# Tuning a minibinder against a Sphingobacterium DUF4442 protein

The target is a DUF4442 domain-containing protein from Sphingobacterium. Its binding site is a largely hydrophobic surface, rich in aromatic side chains, with several basic residues alongside.

Target sequence: MRYSPLALTWLLRVYPPFLFQGIWVKKISPGFKGAEVKIYKTLFNINTNKTLFGGTIFAAADPIFPILLDQYLQMTGFKKTVAWLKSSTIEFKKPGKTSLSYKVELPDQLLSECTEAIRSRGKIVKNFSLEIKDRYDELCAVVRCETYIRDLNFTFPPRNREAGQ

Starting design, a 65-residue minibinder: SGVTARLISDDELEIEFDEPDEDIDPTEEFKELFNLLRSMGVSAKSAFEFTKNVAERWAFVRKLN

Structure prediction before any mutation:
């Protein structure tokens, strides 16, 4: 299903894992070519040292590339797509002592390559990364995301069927 | 509850958050939500109730910090 950038922003804002973990989508860029997300501290997302829980930091990053790519492809003409995070790593560089944020941008050439690959092969696996920084712009985490995307309308060669039931 | 909301007219939400954190004041964003729901054909009553409910949950989560 295709959404506007504003509608997608609010879907993520009301999504219970985001709403209740203190994850706030500040913006989805026009054309789904980027996003800005903030993670603010709550009683439920900090550890005993009052730094942000690593699970919350990962949760903020988990859906962003699948959702942007899925919506970009639908905007460009694919009627039914599915995308999800196939695998991921997160490296914690320093404690999240303040609110954290990230910005991602999807370059036009990368989007073109994904579109052509999906058009010709029906599915693709693509790797992305993002950097999560504190309010002093210092790097706190790096997330690498192996993202699976598939055109659900792509026709594979038919399988032979045996006669009878 | 951390938020006060009322419906001024079928197309105008008034909303105010009690805790002034200048990094995080989502007042205009929640007005956008109400307007988005109205533009999608949601009744004024339902758009108001949904927007108020989300704003209350958002404010509650912040207060536990």
């Amino acid at each position: 299903m295709r959404y506007s950038p504003l509608a997608l922003t609010w879907l993520l804002r009301v999504y219970p894992p985001f709403l209740f973990q203190g994850i706030w989508v500040k913006k989805i860029s026009p054309g789904f070519k980027g996003a800005e997300v903030k993670i603010y501290k709550t009683l439920f997302n900090i550890n005993t040292n009052k730094t942000l829980f690593g699970g919350t930091i990962f949760a903020a990053a988990d859906p962003i590339f699948p959702i942007l790519l899925d919506q970009y492809l639908q905007m460009t003409g694919f009627k039914k797509t599915v995308a999800w995070l196939k695998s991921s790593t997160i490296e914690f560089k320093k404690p999240g002592k303040t609110s954290l944020s990230y910005k991602v941008e999807l370059p036009d050439q990368l989007l073109s390559e994904c579109t052509e690959a999906i058009r010709s092969r029906g599915k693709i696996v693509k790797n992305f990364s993002l950097e999560i920084k504190d309010r002093y712009d210092e790097l706190c985490a790096v997330v690498r995301c192996e993202t699976y995307i598939r055109d659900l309308n792509f026709t594979f060669p038919p399988r032979n069927r045996e006669a009878g039931q | 509850s951390g938020v006060t909301a009322r419906l001024i007219s079928d197309d105008e939400l008034e909303i105010e958050f009690d805790e002034p954190d200048e990094d995080i004041d989502p007042t205009e964003e929640f007005k956008e939500l109400f307007n988005l729901l109205r533009s999608m054909g949601v009744s004024a009553k339902s758009a108001f109730e949904f927007t108020k409910n989300v704003a209350e949950r958002w404010a509650f989560v912040r207060k536990l910090n």

At the outset, binder helix 1 lies against target Ala7, Trp10, Arg13 and Trp24. Helix 2 covers target Val14, Leu19, Phe20 and Trp24, then reaches the target loop running from Tyr40 to Phe44. All structures and outcomes here are computed predictions, with no experimental testing behind them. Mutations always refer to the binder.

## 1. p.Leu33Phe and p.Arg62Leu

Binder Leu33, in helix 1, rests on target Trp10, while Arg62, in helix 2, lies against target Tyr40. The effect of this pair on predicted target engagement is a large improvement over the starting design, and both mutations carry forward.

Phe33 reaches target Val14 as well as Trp10, and Leu62 keeps the tyrosine contact. Binder Arg57 now meets target Leu19, and binder Trp58 moves its hydrogen bond from target Tyr40 to the backbone of target Arg13. The phenyl ring plausibly fills the hydrophobic surface better, but neither mutation can be credited alone.

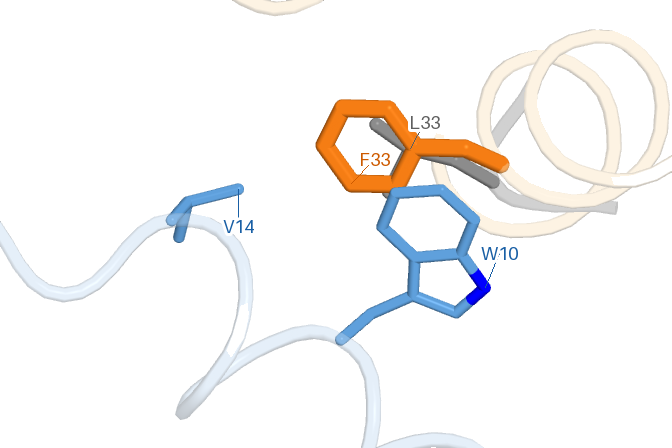
The p.Leu33Phe site, with the old side chain in gray, the new one in orange, and target Trp10 and Val14 in blue. Each close-up shows one of several predicted models, with close polar atoms joined by dashes; the text goes by what most predictions agree on, which may be fewer bonds.

## 2. p.Leu36Ala

In the best design so far, Leu36 of binder helix 1 touches target Trp10. The p.Leu36Ala mutant is one to drop, as it is predicted to bind far worse.

No reliable pose emerges, so there are no new contacts to interpret. Trimming leucine to a methyl group probably removes needed hydrophobic cover from the tryptophan.

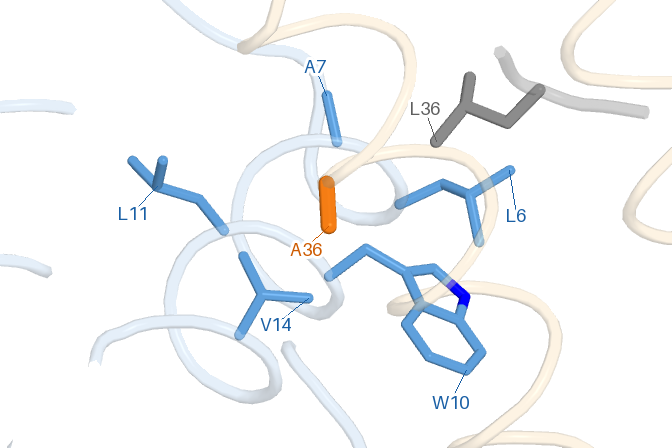
The p.Leu36Ala site with target Leu6, Ala7, Trp10, Leu11 and Val14.

## 3. p.Arg57Lys

Binder Arg57, in helix 2, lies across target Leu19 and Phe20. Checked in silico, p.Arg57Lys looks like a major downgrade from the best design so far.

The mutant cannot be placed on the target with confidence. Both residues are positive, so charge alone is not what this position supplies. Arginine's flat guanidinium group may sit on these nonpolar residues more comfortably than lysine's compact charged tip.

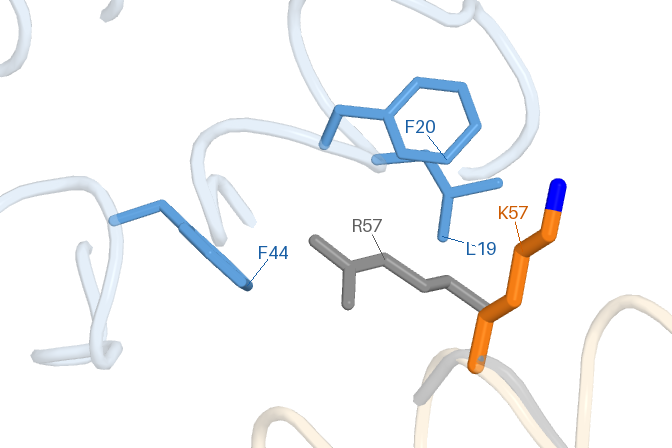
The p.Arg57Lys site with target Leu19, Phe20 and Phe44.

## 4. p.Glu29Val

Binder Glu29, in helix 1, touches target Trp10 and Trp24 and forms a salt bridge with target Arg13. Swap in p.Glu29Val and the predicted binding ends up much weaker, so glutamate stays.

Valine still touches both tryptophans but cannot pair with the arginine. New salt bridges, from binder Asp23 to target Lys26 and from binder Glu32 to target Arg13, do not compensate. The position seems to need reach as well as charge, and valine's branching is also unfavorable in helices.

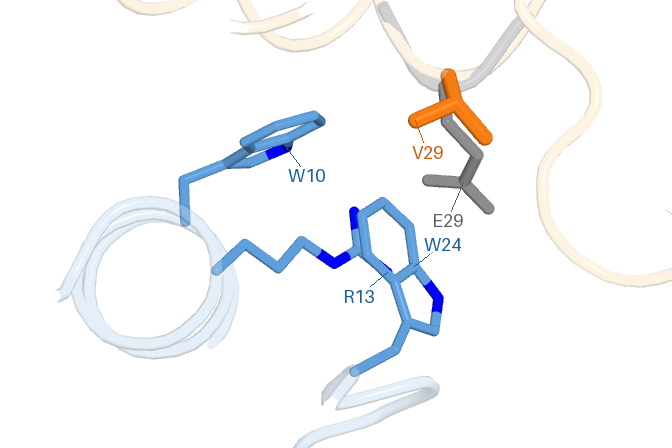
The p.Glu29Val site with target Trp10, Arg13 and Trp24.

## 5. p.Asp21Glu

Asp21, in a binder loop, forms a salt bridge with target Lys38 and both touches and hydrogen-bonds to target Tyr40. The p.Asp21Glu mutation leaves a much weaker predicted binder and is discarded.

Glu21 finds no lasting partner, and binder Trp58 loses its contacts with target Gly22, Ile23 and the Arg13 backbone. The extra methylene probably pushes the carboxylate out of position.

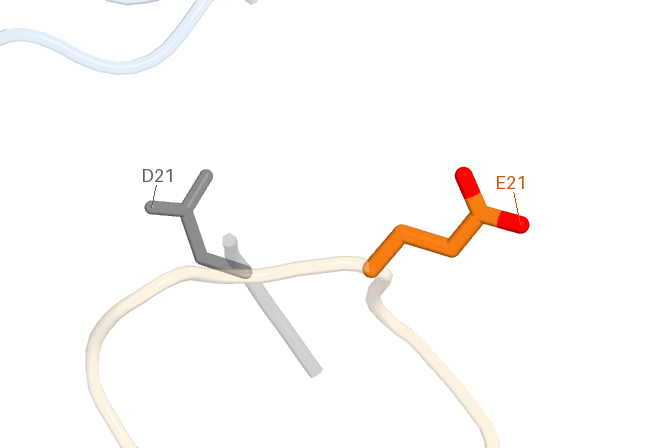
The p.Asp21Glu site, with no target residue close enough to be drawn.

## 6. p.Phe60Leu

Binder Phe60, in helix 2, sits against target Phe44. Following p.Phe60Leu, the complex is predicted to be far less stable, so phenylalanine stays.

The modelling gives no trustworthy bound arrangement. Leucine preserves hydrophobicity, which suggests that the size or aromatic face of the ring matters here.

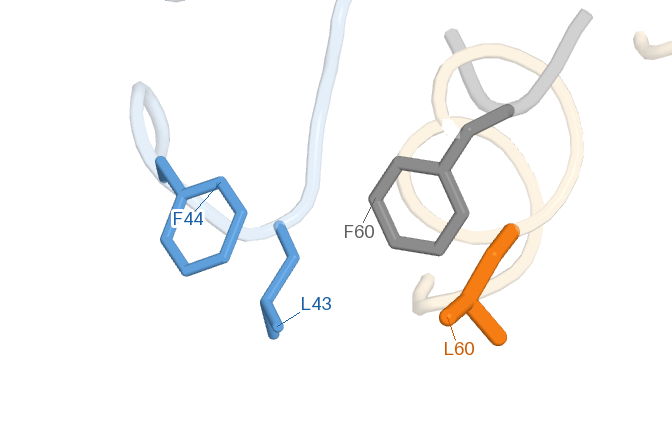
The p.Phe60Leu site with target Leu43 and Phe44.

## 7. p.Arg57Ile

This mutant returns to binder Arg57 and its neighbors, target Leu19 and Phe20. The effect of p.Arg57Ile on modelled engagement is an improvement, making this the best design so far.

Ile57 keeps both contacts. Binder Val54 adds target Leu19, and binder Val61 adds target Phe20 and Phe44, although a few contacts disappear, including the salt bridge from binder Asp23 to target Lys38. An uncharged side chain likely suits this greasy patch better than either arginine or lysine, letting helix 2 settle against it.

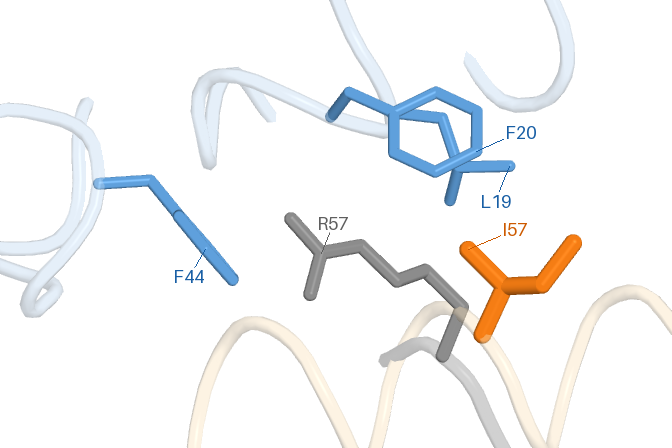
The p.Arg57Ile site with target Leu19, Phe20 and Phe44.

## 8. p.Val54Met and p.Trp58Phe

In binder helix 2, Val54 touches target Val14 and Leu19, and Trp58 spans target Leu19 and Trp24. This double mutant is a reject, with far worse predicted binding than the best design so far.

Met54 retains only target Val14, and Phe58 only target Trp24. Both have let go of target Leu19, a plausible cause of the decline, though their separate contributions are unknown.

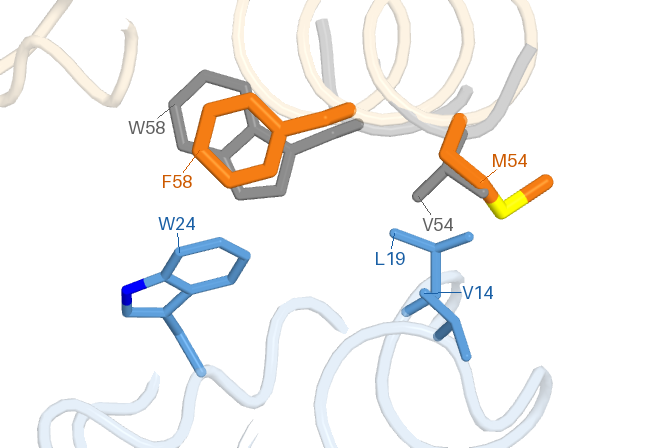
The p.Val54Met and p.Trp58Phe sites with target Val14, Leu19 and Trp24.

## 9. p.Phe30Pro and p.Ile57His

Binder Phe30, in helix 1, contacts target Trp10 and Trp24, while binder Ile57 covers target Leu19 and Phe20. Checked computationally, the pair looks like a severe downgrade, and neither mutation is kept.

The binder shifts on the target. Pro30 touches only target Trp10, and His57 gives up target Phe20 while touching target Leu19 and hydrogen-bonding to its backbone. Binder Glu32 and Leu36 also lose their interactions with target Trp10. Proline may distort helix 1, and histidine may be too polar for its patch. Either could be responsible.

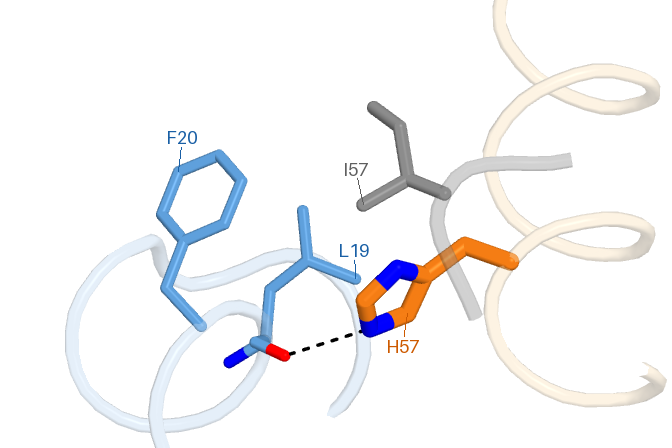
The p.Ile57His site with target Leu19 and Phe20.

## 10. p.Leu36Lys

In the best design so far, binder Leu36 nestles among target Leu6, Ala7 and Trp10. Swap in p.Leu36Lys and you get a much weaker predicted binder, so leucine stays.

Lys36 only grazes target Leu6. Binder Glu32 loses target Leu6 and its hydrogen bond to target Trp10, and binder Phe33 loses target Val14. Lysine has the length alanine lacked, but its charge probably keeps it out of this nonpolar spot.

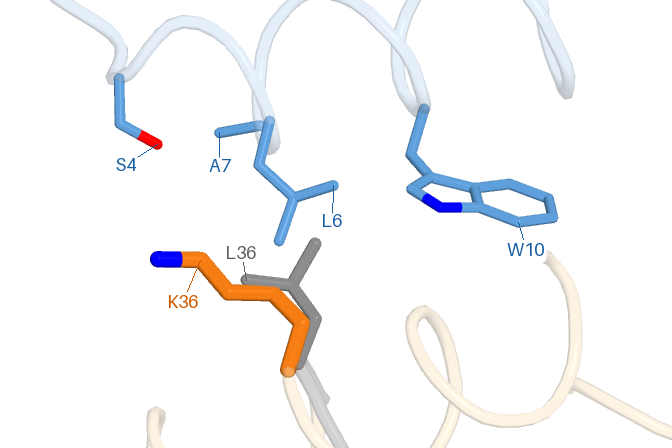
The p.Leu36Lys site with target Ser4, Leu6, Ala7 and Trp10.

## 11. p.Leu36Asp

Here an acidic residue replaces the same leucine beside target Leu6, Ala7 and Trp10. The p.Leu36Asp mutation leaves the expected binding far weaker and is also discarded.

There is no dependable pose to inspect. With small, positive and negative replacements all faring badly, the simplest reading is that binder position 36 needs hydrophobic bulk.

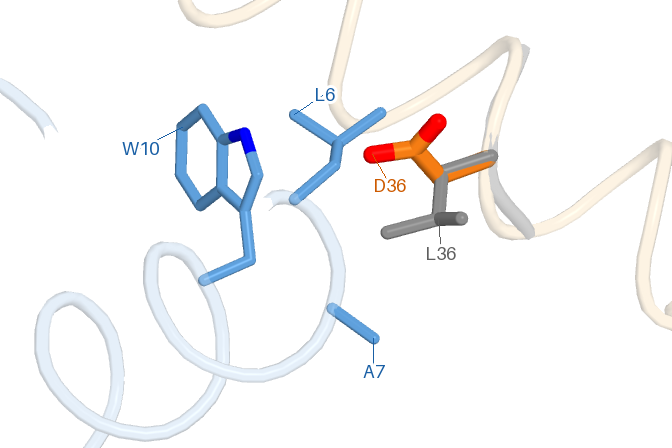
The p.Leu36Asp site with target Leu6, Ala7 and Trp10.

## 12. p.Val61Ala

Binder Val61, in helix 2, fits against target Phe20, Thr42 and Phe44. Following p.Val61Ala, the modelled complex is less stable than with the best design so far, so valine stays.

Ala61 merely brushes target Leu19, Thr42, Leu43 and Phe44, and binder Leu64 loses target Phe44. Removing two methyl groups likely leaves a gap where the helix meets the target loop.

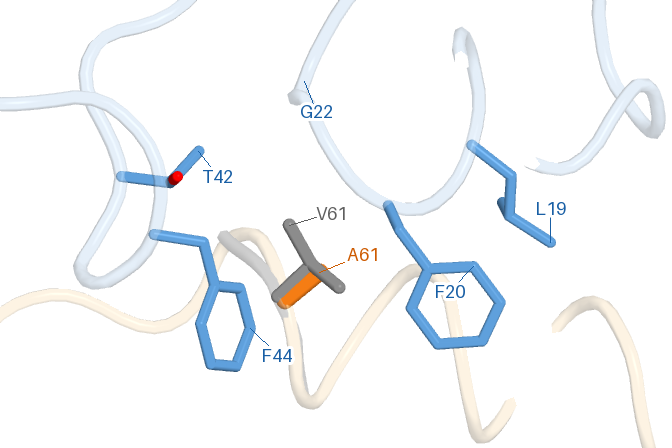
The p.Val61Ala site with target Leu19, Phe20, Gly22, Thr42 and Phe44.

## 13. p.Phe33Trp

Binder Phe33 bridges target Trp10 and Val14. The effect of p.Phe33Trp on predicted engagement is a large reduction, and phenylalanine is retained.

Trp33 contacts only target Trp10, whose interactions with binder Glu32 and Leu36 disappear. Binder Val54 also loses target Leu19. The indole is probably too big for the space and pries its neighbors away.

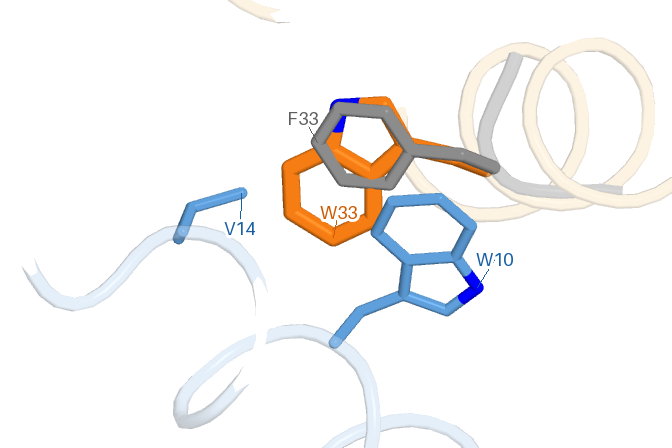
The p.Phe33Trp site with target Trp10 and Val14.

## 14. p.Ile24Leu

Ile24, in a binder loop, leans on target Tyr40. The p.Ile24Leu mutant shows no real gain or loss in predicted binding, so the best design so far is unchanged.

Leu24 makes the same contact. This loop position apparently tolerates either branching pattern in a hydrophobic side chain of this size.

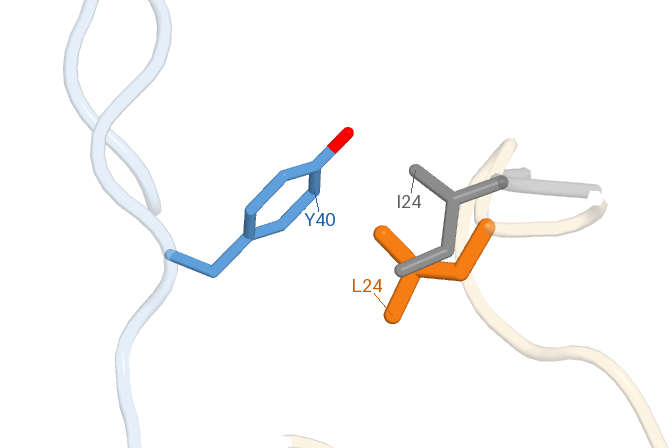
The p.Ile24Leu site with target Tyr40.

## 15. p.Glu28Lys

Binder Glu28 sits in helix 1 without any persistent target contact. Checked in silico, p.Glu28Lys looks like an upgrade, and it carries forward.

Lys28 has no regular partner on the target either. Elsewhere, binder Asp21 gains a contact and a hydrogen bond with target Tyr40, binder Ile24 leaves that tyrosine, and binder Asp23 meets target Lys38. Direct contacts do not explain the gain, though reversing the charge may help position the binder's nearby acidic loop.

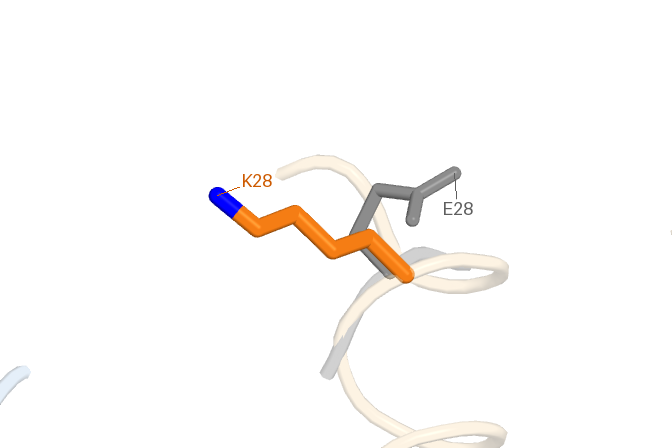
The p.Glu28Lys site, with no target residue near enough to be drawn.

## 16. p.Glu29Asp and p.Glu32Asp

Both of these helix 1 glutamates form salt bridges with target Arg13. Glu29 also touches target Trp10 and Trp24, while Glu32 touches target Leu6 and hydrogen-bonds to target Trp10. Swap in both aspartates and predicted binding ends up weaker, so the glutamates stay.

Asp29 keeps the salt bridge and target Trp10 but loses target Trp24, and Asp32 makes no sustained contact. Charge is conserved, so shorter reach is the likely problem, although the cost cannot be assigned to one position.

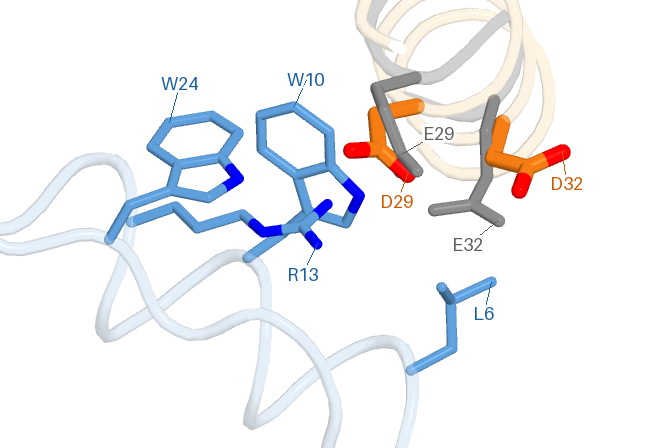
The p.Glu29Asp and p.Glu32Asp sites with target Leu6, Trp10, Arg13 and Trp24.

## What this target wants from a binder

The best design overall is mutant 15, which combines p.Glu28Lys, p.Leu33Phe, p.Arg57Ile and p.Arg62Leu. It is predicted to bind far better than the starting design, and its interface is modelled with confidence.

Final sequence: SGVTARLISDDELEIEFDEPDEDIDPTKEFKEFFNLLRSMGVSAKSAFEFTKNVAEIWAFVLKLN

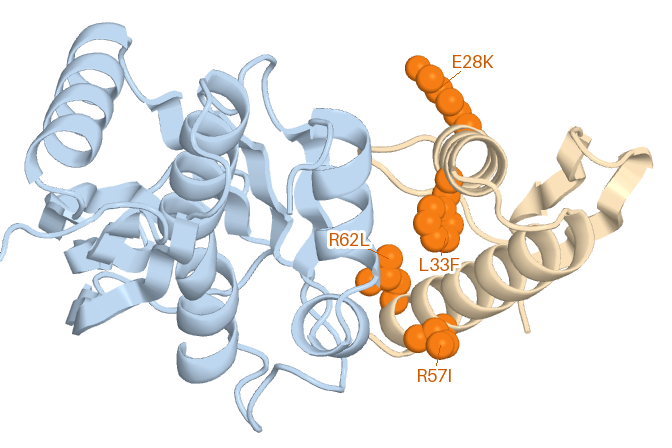
The whole final complex, with the target in pale blue, the binder in pale orange, and side chains that differ from the start as orange spheres.

On binder helix 1, the predictions favor a snug hydrophobic cluster of Phe30, Phe33 and Leu36 around target Trp10. Beside it, they favor glutamates at positions 29 and 32, long enough to pair with target Arg13 while touching the surrounding surface.

On helix 2, they favor nonpolar cover: binder Val54, Ile57 and Trp58 around target Leu19, an aromatic ring at position 60 against target Phe44, and valine at 61 against target Phe20 and Phe44. The support for binder Phe30, Val54, Trp58 and Leu62 comes from paired mutations, so it is less specific. At the periphery, the predictions prefer a short aspartate at binder position 21 near target Tyr40 and lysine over glutamate at 28, while 24 accepts isoleucine or leucine.

They argue against charge at binder positions 36 and 57, smaller side chains at 36, 60 and 61, and tryptophan at 33. Even conservative swaps deserve caution, because predicted binding to this surface appears to depend on side-chain length and shape as well as chemical class.